# Reshaping an antibody against the bactofilin CcmA

The starting design is an antibody Fv, the variable domains of a heavy chain (HC) and a light chain (LC), and it has no reliably predicted position on its target, the bactofilin CcmA from Paracoccaceae. All structures here, and all verdicts on binding, come from computation rather than measurement.

Target sequence, possibly a single domain: MSNSSPAGKSVLASDLKITGDIVSKGSIEVMGEIDGSITADSVIVSHEGNVKGTIAAKTVDMRGSMNGKVDSGTLTLRSAAQVTAEVVYTTLSIESGAQVEGSFKIKKA

Starting design: VH: DVQLQESGPSLVKPSQTLSLTCSVTGDSSLILLLSWIRKFPGNRLEYMGYVTYSGSTNYNPSLKSRISITRDTSKNQYYLDLNSVTTEDTATYYCANLFEYYWGQGTLVTVSA VL: DIVLTQSPATLSVTPGNSVSLSCRASQSINNNLHWYQQKSHESPRLLIKAASELMSGIPSRFSGSGSGTDFTLSINSVETEDFGMYFCQQDSQELATFGGGTKLEIK

A model of the two together, with the target as the first chain:
């Protein structure tokens, strides 16, 4: 990535366990365990990633586990995703195989 | 377009709490982080702190004992409380979304006996 | 805290001439430096983000350069509507900080 972007990408490795709040102007990739909140421009929860708490982002690419709340613009739930959550979204894509429980509400204009 | 608008008293007495509201109108965009900034007479800007969508806060250390920033997502409103004000707190107060680089119009608050 | 030092504090210029405004950071902030213009009784307006990215709707006579600790805002052929305050702002850390500003005024 060139120096033209003010935001970077942070990768939270699979052996990392975090309790608390994560705030980023950029992208977060979660490969480990988070108990708390994530506020970022984009979030990827990898298949080994596990988030309990809240994700707020413009885009969320969910490939792993989520328990809690998601507020996003674009939300993609991939085939291996396991999501138990209250979800608010503008655009939703769910791949075949995703396991989903909870409530899903579209954001109103 | 998203619009930010500050509201609250324009005059506050010393030792009181300054309370301001930032109201969000327009498109239903997600505000990830809402900041408060003030501009003193003489044009110096001071970043006061932020609250995230999840309610997490971070405050300028110089204000940490006196400041509280909160939000009510159901009303789409954000709040600034600054305790124990003095005349040195006279400033124009802005709410801003610095992730998207837009600011409210600002409100002048004068602290005077 | 990252201190941003703007110079000069005041810059007097005849319309049509070009100027450069300086912002220096107390430590490297890579390109996490943004330039705002604020005219009297208005909110700050973002001119340049990430040191050099000109925002949509901002005249091309504005440009930004620099990285690390030294940053410059340039205005080619200043126009009467350009007078006002200019601030730099960094967000390389969680809490933003602002420079002290440069007042651009008519000579």
């Amino acid at each position: 990535m060139s120096n033209s972007s003010p935001a970077g990408k942070s990768v939270l490795a699979s052996d990392l366990k975090i309790t608390g709040d994560i705030v980023s102007k950029g992208s977060i990739e979660v490969m480990g365990e988070i108990d708390g909140s994530i506020t970022a421009d984009s979030v990827i929860v990898s298949h080994e990633g596990n988030v309990k708490g809240t994700i707020a982002a413009k885009t969320v690419d969910m490939r792993g586990s989520m328990n809690g709340k998601v507020d996003s613009g674009t939300l993609t739930l991939r085939s291996a995703a396991q999501v138990t959550a209250e979800v608010v979204y503008t655009t939703l894509s769910i791949e075949s195989g995703a396991q989903v429980e909870g409530s899903f509400k579209i954001k109103k204009a | 377009d998203v619009q930010l608008q500050e509201s609250g008293p324009s005059l506050v007495k010393p030792s009181q709490t300054l309370s301001l509201t930032c109201s969000v109108t327009g498109d239903s965009s997600l505000i990830l982080l809402l900041s408060w900034i003030r501009k003193f007479p003489g044009n110096r800007l001071e970043y006061m702190g932020y609250v995230t969508y999840s309610g997490s806060t971070n405050y300028n250390p110089s204000l940490k004992s006196r400041i509280s920033i909160t939000r009510d997502t159901s009303k789409n409103q954000y709040y600034l409380d600054l305790n124990s004000v003095t005349t040195e707190d006279t400033a124009t107060y802005y709410c801003a979304n610095l992730f998207e680089y837009y600011w409210g119009q600002g409100t002048l608050v004068t602290v005077s006996a | 805290d990252i201190v941003l030092t703007q110079s000069p504090a005041t810059l007097s210029v005849t319309p049509g001439n070009s100027v450069s405004l300086s912002c220096r950071a107390s430590q490297s902030i890579n390109n996490n430096l943004h330039w705002y213009q604020q005219k009297s009784h208005e909110s700050p307006r973002l001119l340049i983000k990430a040191a050099s990215e000109l925002m949509s709707g901002i005249p091309s006579r504005f440009s930004g350069s620099g990285s690390g600790t030294d940053f410059t805002l340039s205005i080619n052929s200043v126009e009467t509507e350009d007078f006002g305050m200019y601030f730099c702002q960094q967000d390389s850390q969680e809490l933003a900080t602002f420079g002290g500003g440069t007042k651009l005024e008519i000579k």

Numbering runs sequentially along each chain. Antibody residues are marked HC or LC, and unmarked residues belong to the target. Each design is made from the running best and compared with it.

## HC tyrosine 50 to lysine

HC Tyr50, in CDR-H2, has no contacts that can be assigned. The design ranks worse and is dropped. Its placement is still uncertain, so no contact explains the result.

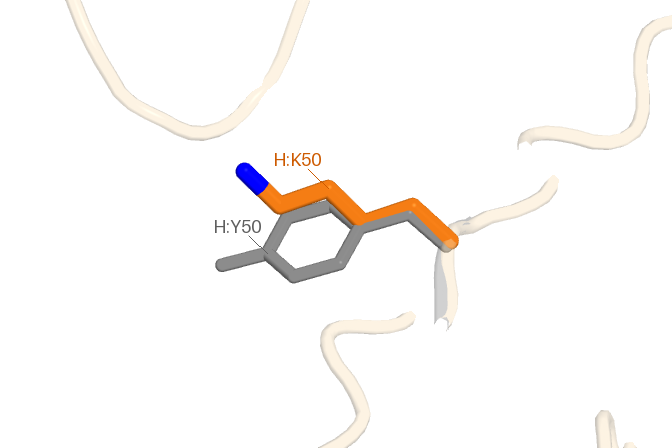
HC tyrosine 50 to lysine, with the old binder overlaid on the new pose and no target residue near enough to draw; close-ups show old side chains gray, new ones orange and target residues blue. The close-ups each come from a single predicted structure, whose polar contacts are dashed; the text goes by what most predictions agree on, which may be fewer bonds.

## HC leucine 98 to aspartate

HC Leu98 lies in CDR-H3, likewise without known partners. The substitution brings a large predicted gain and becomes the running best. The antibody now has a defined pose, with HC Asp98 forming a backbone hydrogen bond and a salt bridge to Lys25. Pairing opposite charges plausibly helps locate the loop.

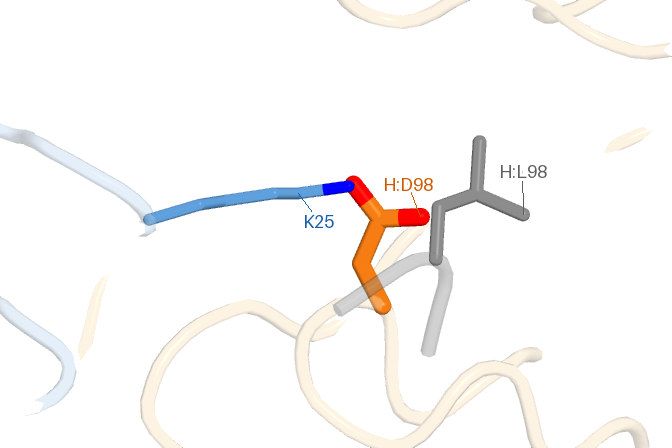
HC leucine 98 to aspartate, with target Lys25.

## HC threonine 52 to glycine, serine 54 to threonine and serine 56 to aspartate; LC aspartate 91 to proline

In CDR-H2, HC Thr52 grazes Val23 and Thr39, HC Ser54 hydrogen-bonds to Ser37, and HC Ser56 to Asp21. LC Asp91, in CDR-L3, forms a salt bridge with Lys25. The design ranks far worse and loses its defined pose. Repulsion from Asp21 and removal of the salt bridge are possible causes, though the substitutions cannot be separated.

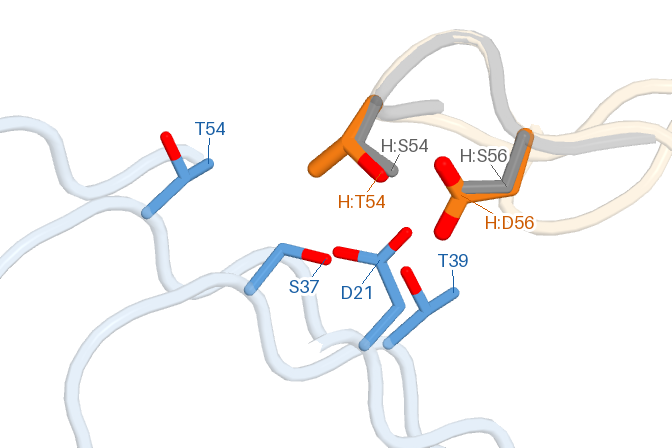
HC serine 54 to threonine and serine 56 to aspartate, overlaid on the earlier pose, with target Asp21, Ser37, Thr39 and Thr54.

## HC leucine 32 to isoleucine and tyrosine 53 to lysine; LC asparagine 31 to arginine and aspartate 91 to threonine

HC Leu32, in CDR-H1, rests against Thr39, Ala56 and Ala57. HC Tyr53 lies over Thr54 and Ala56 and hydrogen-bonds to Lys69 and Asp71. LC Asn31 brushes Ser5, while LC Asp91 pairs with Lys25. The predicted loss is large, and no dependable pose remains. Losing either the aromatic ring or the charge pair could contribute.

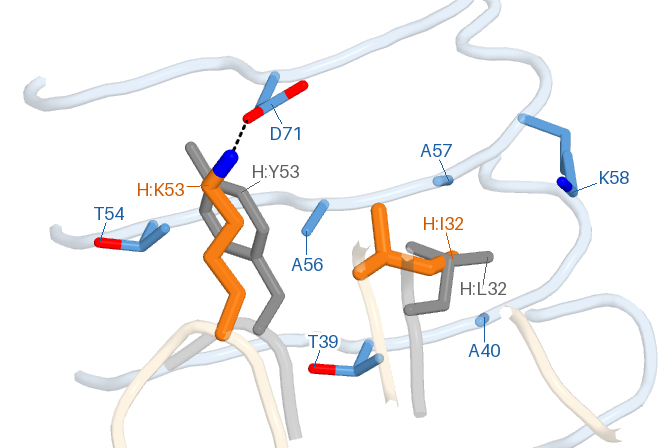
HC leucine 32 to isoleucine and tyrosine 53 to lysine, with target residues including Thr39, Thr54, Ala56, Ala57 and Asp71.

## HC serine 28 to threonine, leucine 32 to isoleucine, tyrosine 50 to phenylalanine and tyrosine 53 to phenylalanine

HC Ser28 lightly touches Lys107 and Lys108, and HC Tyr50 just reaches Val23. HC Leu32 and HC Tyr53 both cover Ala56. This is a much poorer predicted binder, with no settled position. Even conservative substitutions alter chemistry: phenylalanine lacks the hydroxyl to bond with Lys69 and Asp71, and isoleucine branches closer to the backbone than leucine. Neither is tested alone.

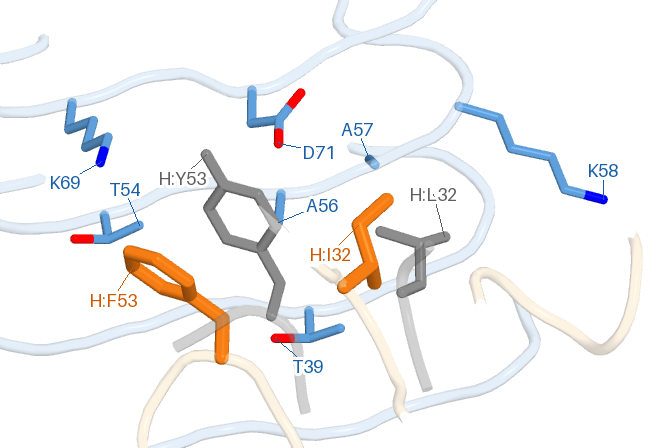
HC tyrosine 53 to phenylalanine and leucine 32 to isoleucine, with target residues including Thr39, Ala56, Lys69 and Asp71.

## HC leucine 33 to glycine, phenylalanine 99 to aspartate and glutamate 100 to aspartate; LC asparagine 31 to phenylalanine

HC Phe99 nestles among Ser24, Lys25, Ala40 and Asp41, and HC Glu100 forms a salt bridge with Lys58. HC Leu33 and LC Asn31 only skim Val23 and Ser5, respectively. The modelled interaction gets much weaker and the pose becomes uncertain. Suspects include the acid replacing a ring beside Asp41 and the shorter reach toward Lys58.

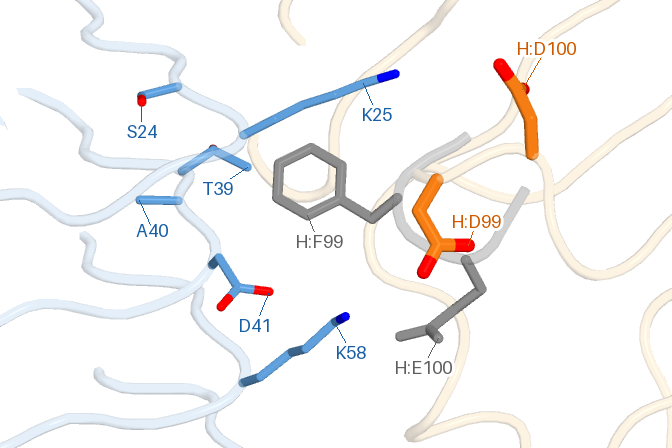
HC phenylalanine 99 to aspartate and glutamate 100 to aspartate, overlaid on the earlier pose, with target residues including Lys25, Asp41 and Lys58.

## HC leucine 30 to serine

HC Leu30, in CDR-H1, leans on Ala57 and Asp71. The design ranks far worse and cannot be placed reliably. In this sequence context, the small serine apparently fails to make up for leucine's packing.

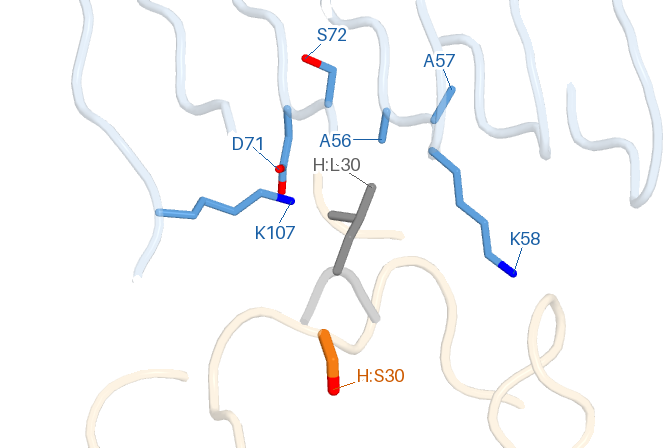
HC leucine 30 to serine, with target residues including Ala57 and Asp71.

## HC phenylalanine 99 to glycine

HC Phe99 fills the space by Ser24, Lys25, Ala40 and Asp41. A large predicted loss follows, and the pose goes with it. Glycine removes the ring and loosens the backbone, which suggests that this side chain anchors CDR-H3.

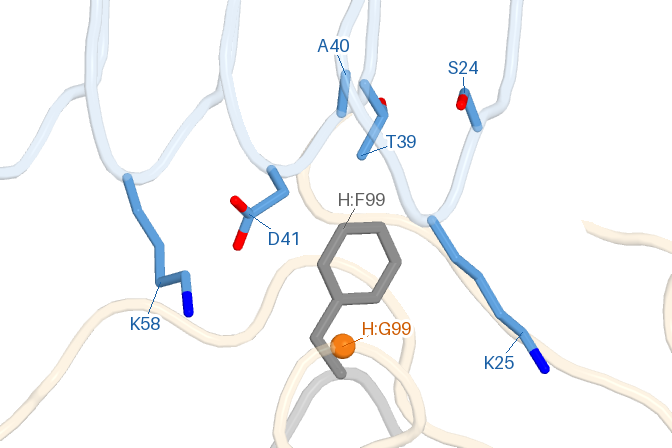
HC phenylalanine 99 to glycine, with target residues including Ser24, Lys25, Ala40 and Asp41.

## HC aspartate 27 to asparagine, leucine 33 to proline and serine 54 to phenylalanine; LC aspartate 91 to glutamate

HC Asp27 contacts Ala109, and HC Leu33 grazes Val23. HC Ser54 bonds to Ser37, and LC Asp91 to Lys25. The result is a far poorer predicted binder with no clear pose. Proline might distort CDR-H1, or phenylalanine might crowd Ser37, but the cause is unresolved.

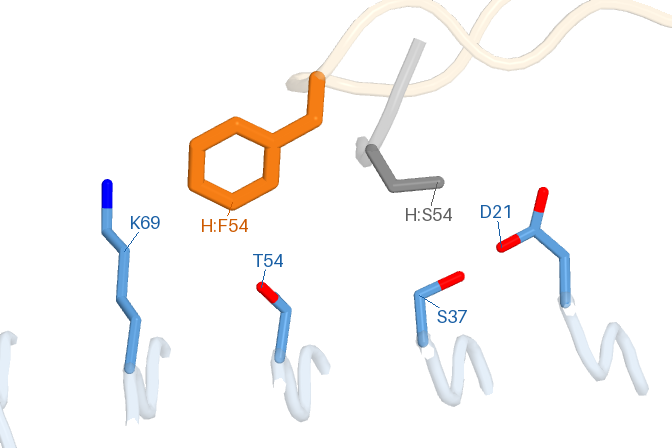
HC serine 54 to phenylalanine, overlaid on the earlier pose, with target Asp21, Ser37, Thr54 and Lys69.

## HC serine 56 to arginine

HC Ser56 sits against Asp21 and hydrogen-bonds to it. The modelled interaction gets weaker. HC Arg56 makes only glancing contact with Asp21 and Val23, although HC Thr52 now presses on Val23. Arginine has the complementary charge but is probably too long for a partner so close.

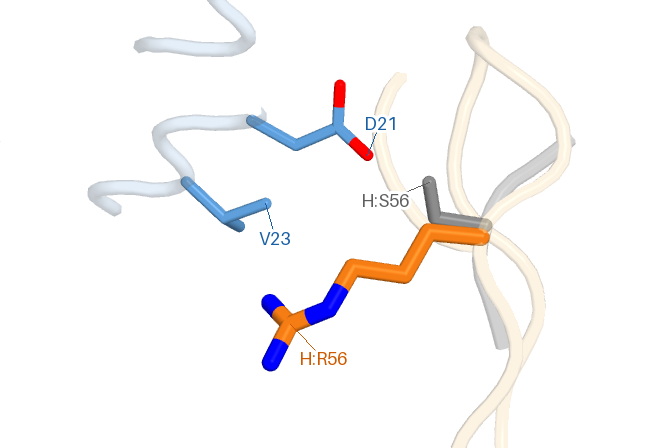
HC serine 56 to arginine, with target Asp21 and Val23.

## HC phenylalanine 99 to tyrosine

The HC Phe99 ring lies between the Ser24–Lys25 and Ala40–Asp41 segments. The design ranks far worse, with its placement in doubt. Tyrosine adds only a hydroxyl, so the site may lack either room or a bonding partner for it.

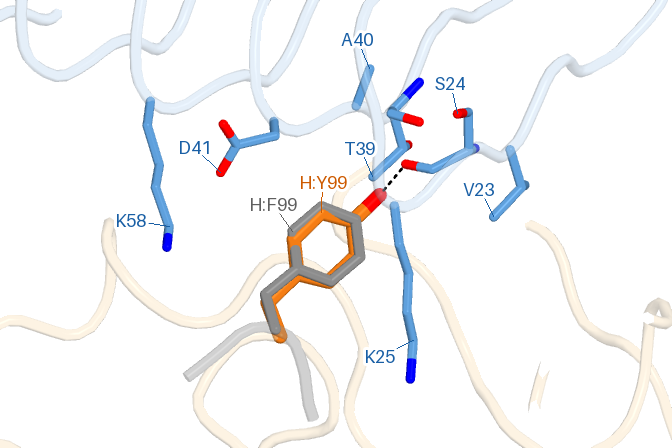
HC phenylalanine 99 to tyrosine, with target residues including Ser24, Lys25, Ala40 and Asp41.

## HC serine 29 to threonine, leucine 30 to serine and threonine 52 to isoleucine; LC serine 92 to leucine

HC Leu30 contacts Ala57 and Asp71, and HC Thr52 skims Val23 and Thr39. HC Ser29 and LC Ser92 have no consistent partners. The modelled interaction gets stronger, and all four substitutions enter the running best.

HC Ser30 hydrogen-bonds to Asp71, HC Ile52 lies against Asp21 and Val23, and HC Phe99 gains contact with Thr39. HC Thr29 and LC Leu92 still have no regular contacts. HC Ser30 alone gave a large predicted loss, so its effect depends on its companions. Added nonpolar packing by HC Ile52 may steady the pose, but no design isolates this.

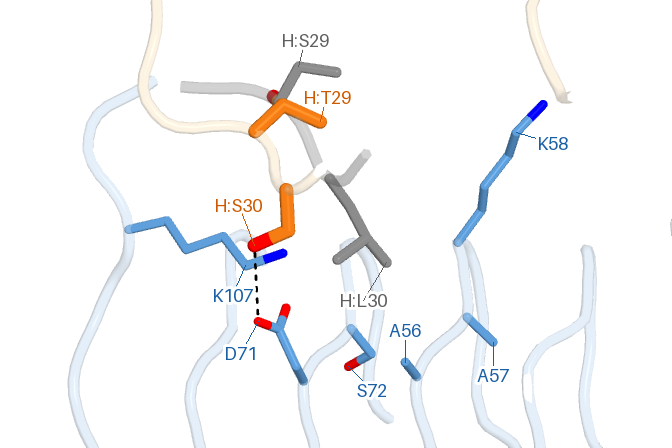
HC leucine 30 to serine and serine 29 to threonine, with target residues including Ala57 and Asp71.

## HC threonine 57 to serine

HC Thr57, in CDR-H2, makes no lasting target contact. Predicted binding is essentially unchanged, and the running best keeps threonine. Serine makes none either, so the missing methyl group probably matters little.

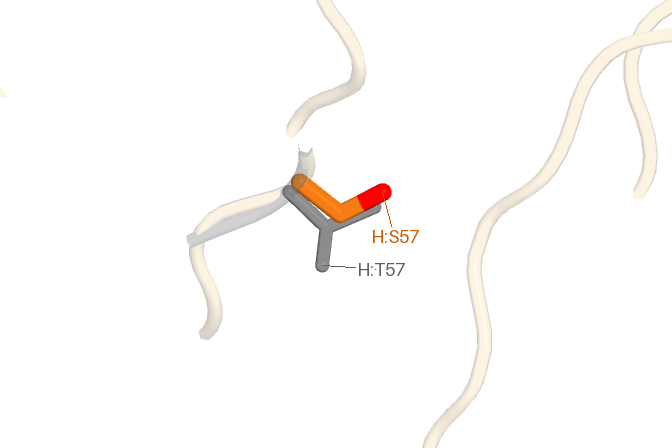
HC threonine 57 to serine, with no target residue near enough to draw.

## HC serine 28 to tyrosine

HC Ser28 now hydrogen-bonds to the backbone of Lys108. The design is a poorer predicted binder and is set aside. HC Tyr28 only brushes Lys107 and Lys108, probably because its ring carries the hydroxyl too far out to preserve the bond.

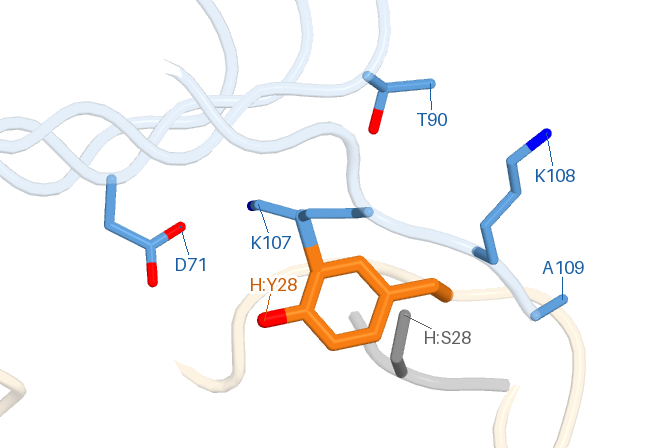
HC serine 28 to tyrosine, with target residues including Lys107, Lys108 and Ala109.

## LC glutamate 94 to leucine

LC Glu94, in CDR-L3, has no steady partner on the target. The design ranks better and becomes the running best. LC Leu94 settles against Val23 and Lys25, and HC Tyr101 also comes to rest on Lys25. Meanwhile HC Asp98 loses its salt bridge, and HC Phe99 its contact with Thr39. Covering the valine and the hydrocarbon part of the lysine seems to outweigh those losses.

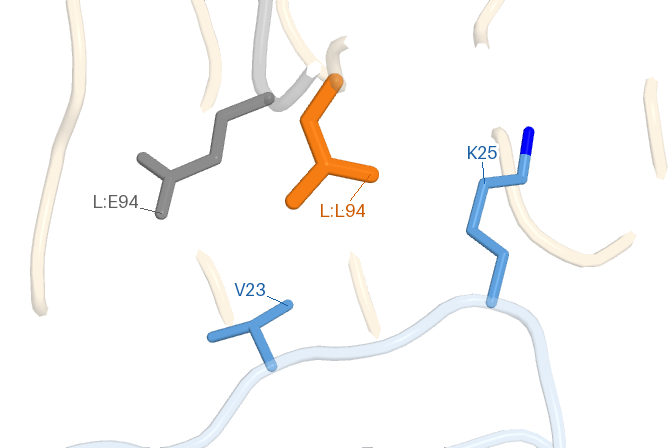
LC glutamate 94 to leucine, with target Val23 and Lys25.

## HC phenylalanine 99 to proline

Besides contacting Ser24, Lys25, Ala40 and Asp41, HC Phe99 now touches Lys58 and bonds to it through its backbone. The predicted loss is large, leaving no trustworthy pose. Proline lacks the aromatic surface and restricts the backbone, both likely handicaps here.

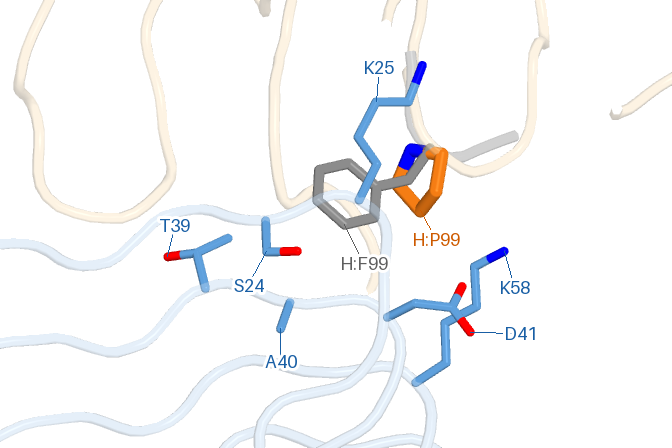
HC phenylalanine 99 to proline, overlaid on the earlier pose, with target residues including Lys25, Ala40, Asp41 and Lys58.

## HC aspartate 98 to leucine

HC Asp98 holds Lys25 through a backbone hydrogen bond. With the original leucine restored, the modelled interaction gets much weaker, so aspartate stays. The backbone bond survives, but HC Phe99 loses its packing with Ala40 and Asp41 and its bond to Lys58. Since the salt bridge was already absent, aspartate may also act by shaping the loop that presents HC Phe99.

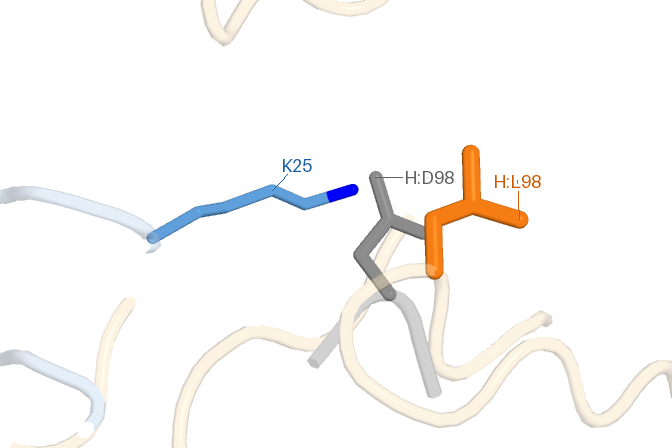
HC aspartate 98 to leucine, with target Lys25.

## The overall best design

The best design combines HC Thr29, Ser30, Ile52 and Asp98 with LC Leu92 and Leu94. It ranks far better than the start, and its interface is predicted with confidence.

Final design: VH: DVQLQESGPSLVKPSQTLSLTCSVTGDSTSILLLSWIRKFPGNRLEYMGYVIYSGSTNYNPSLKSRISITRDTSKNQYYLDLNSVTTEDTATYYCANDFEYYWGQGTLVTVSA VL: DIVLTQSPATLSVTPGNSVSLSCRASQSINNNLHWYQQKSHESPRLLIKAASELMSGIPSRFSGSGSGTDFTLSINSVETEDFGMYFCQQDLQLLATFGGGTKLEIK

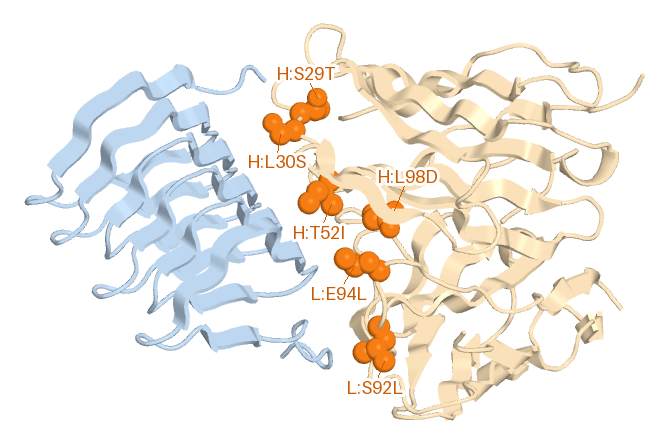
The whole final complex, with the target pale blue, the antibody pale orange and side chains that differ from the start as orange spheres.

## What this target wants from a binder

The predictions favor a CDR-H3 with aspartate at HC 98 and phenylalanine at HC 99, where glycine, proline and even tyrosine each bring large losses. Around this core, acids meet lysines: HC Glu100 pairs with Lys58 and LC Asp91 with Lys25, which HC Tyr101 also covers and hydrogen-bonds.

Nonpolar side chains suit Val23, as LC Leu94 and HC Ile52 illustrate. Across the strands, HC Leu32 covers Thr39, Ala56 and Ala57, while HC Tyr53 combines packing with bonds to Lys69 and Asp71. Of the positions in this nonpolar and aromatic group, only LC 94 is tested alone.

For close hydrogen bonds, the predictions favor serine at HC 28, by the Lys108 backbone, and at HC 56, by Asp21. HC Ser30 suits Asp71, but is supported only alongside its accompanying substitutions. They disfavor bulky replacements for the short donors, a leucine at HC 98, and changes that disturb several established contacts at once.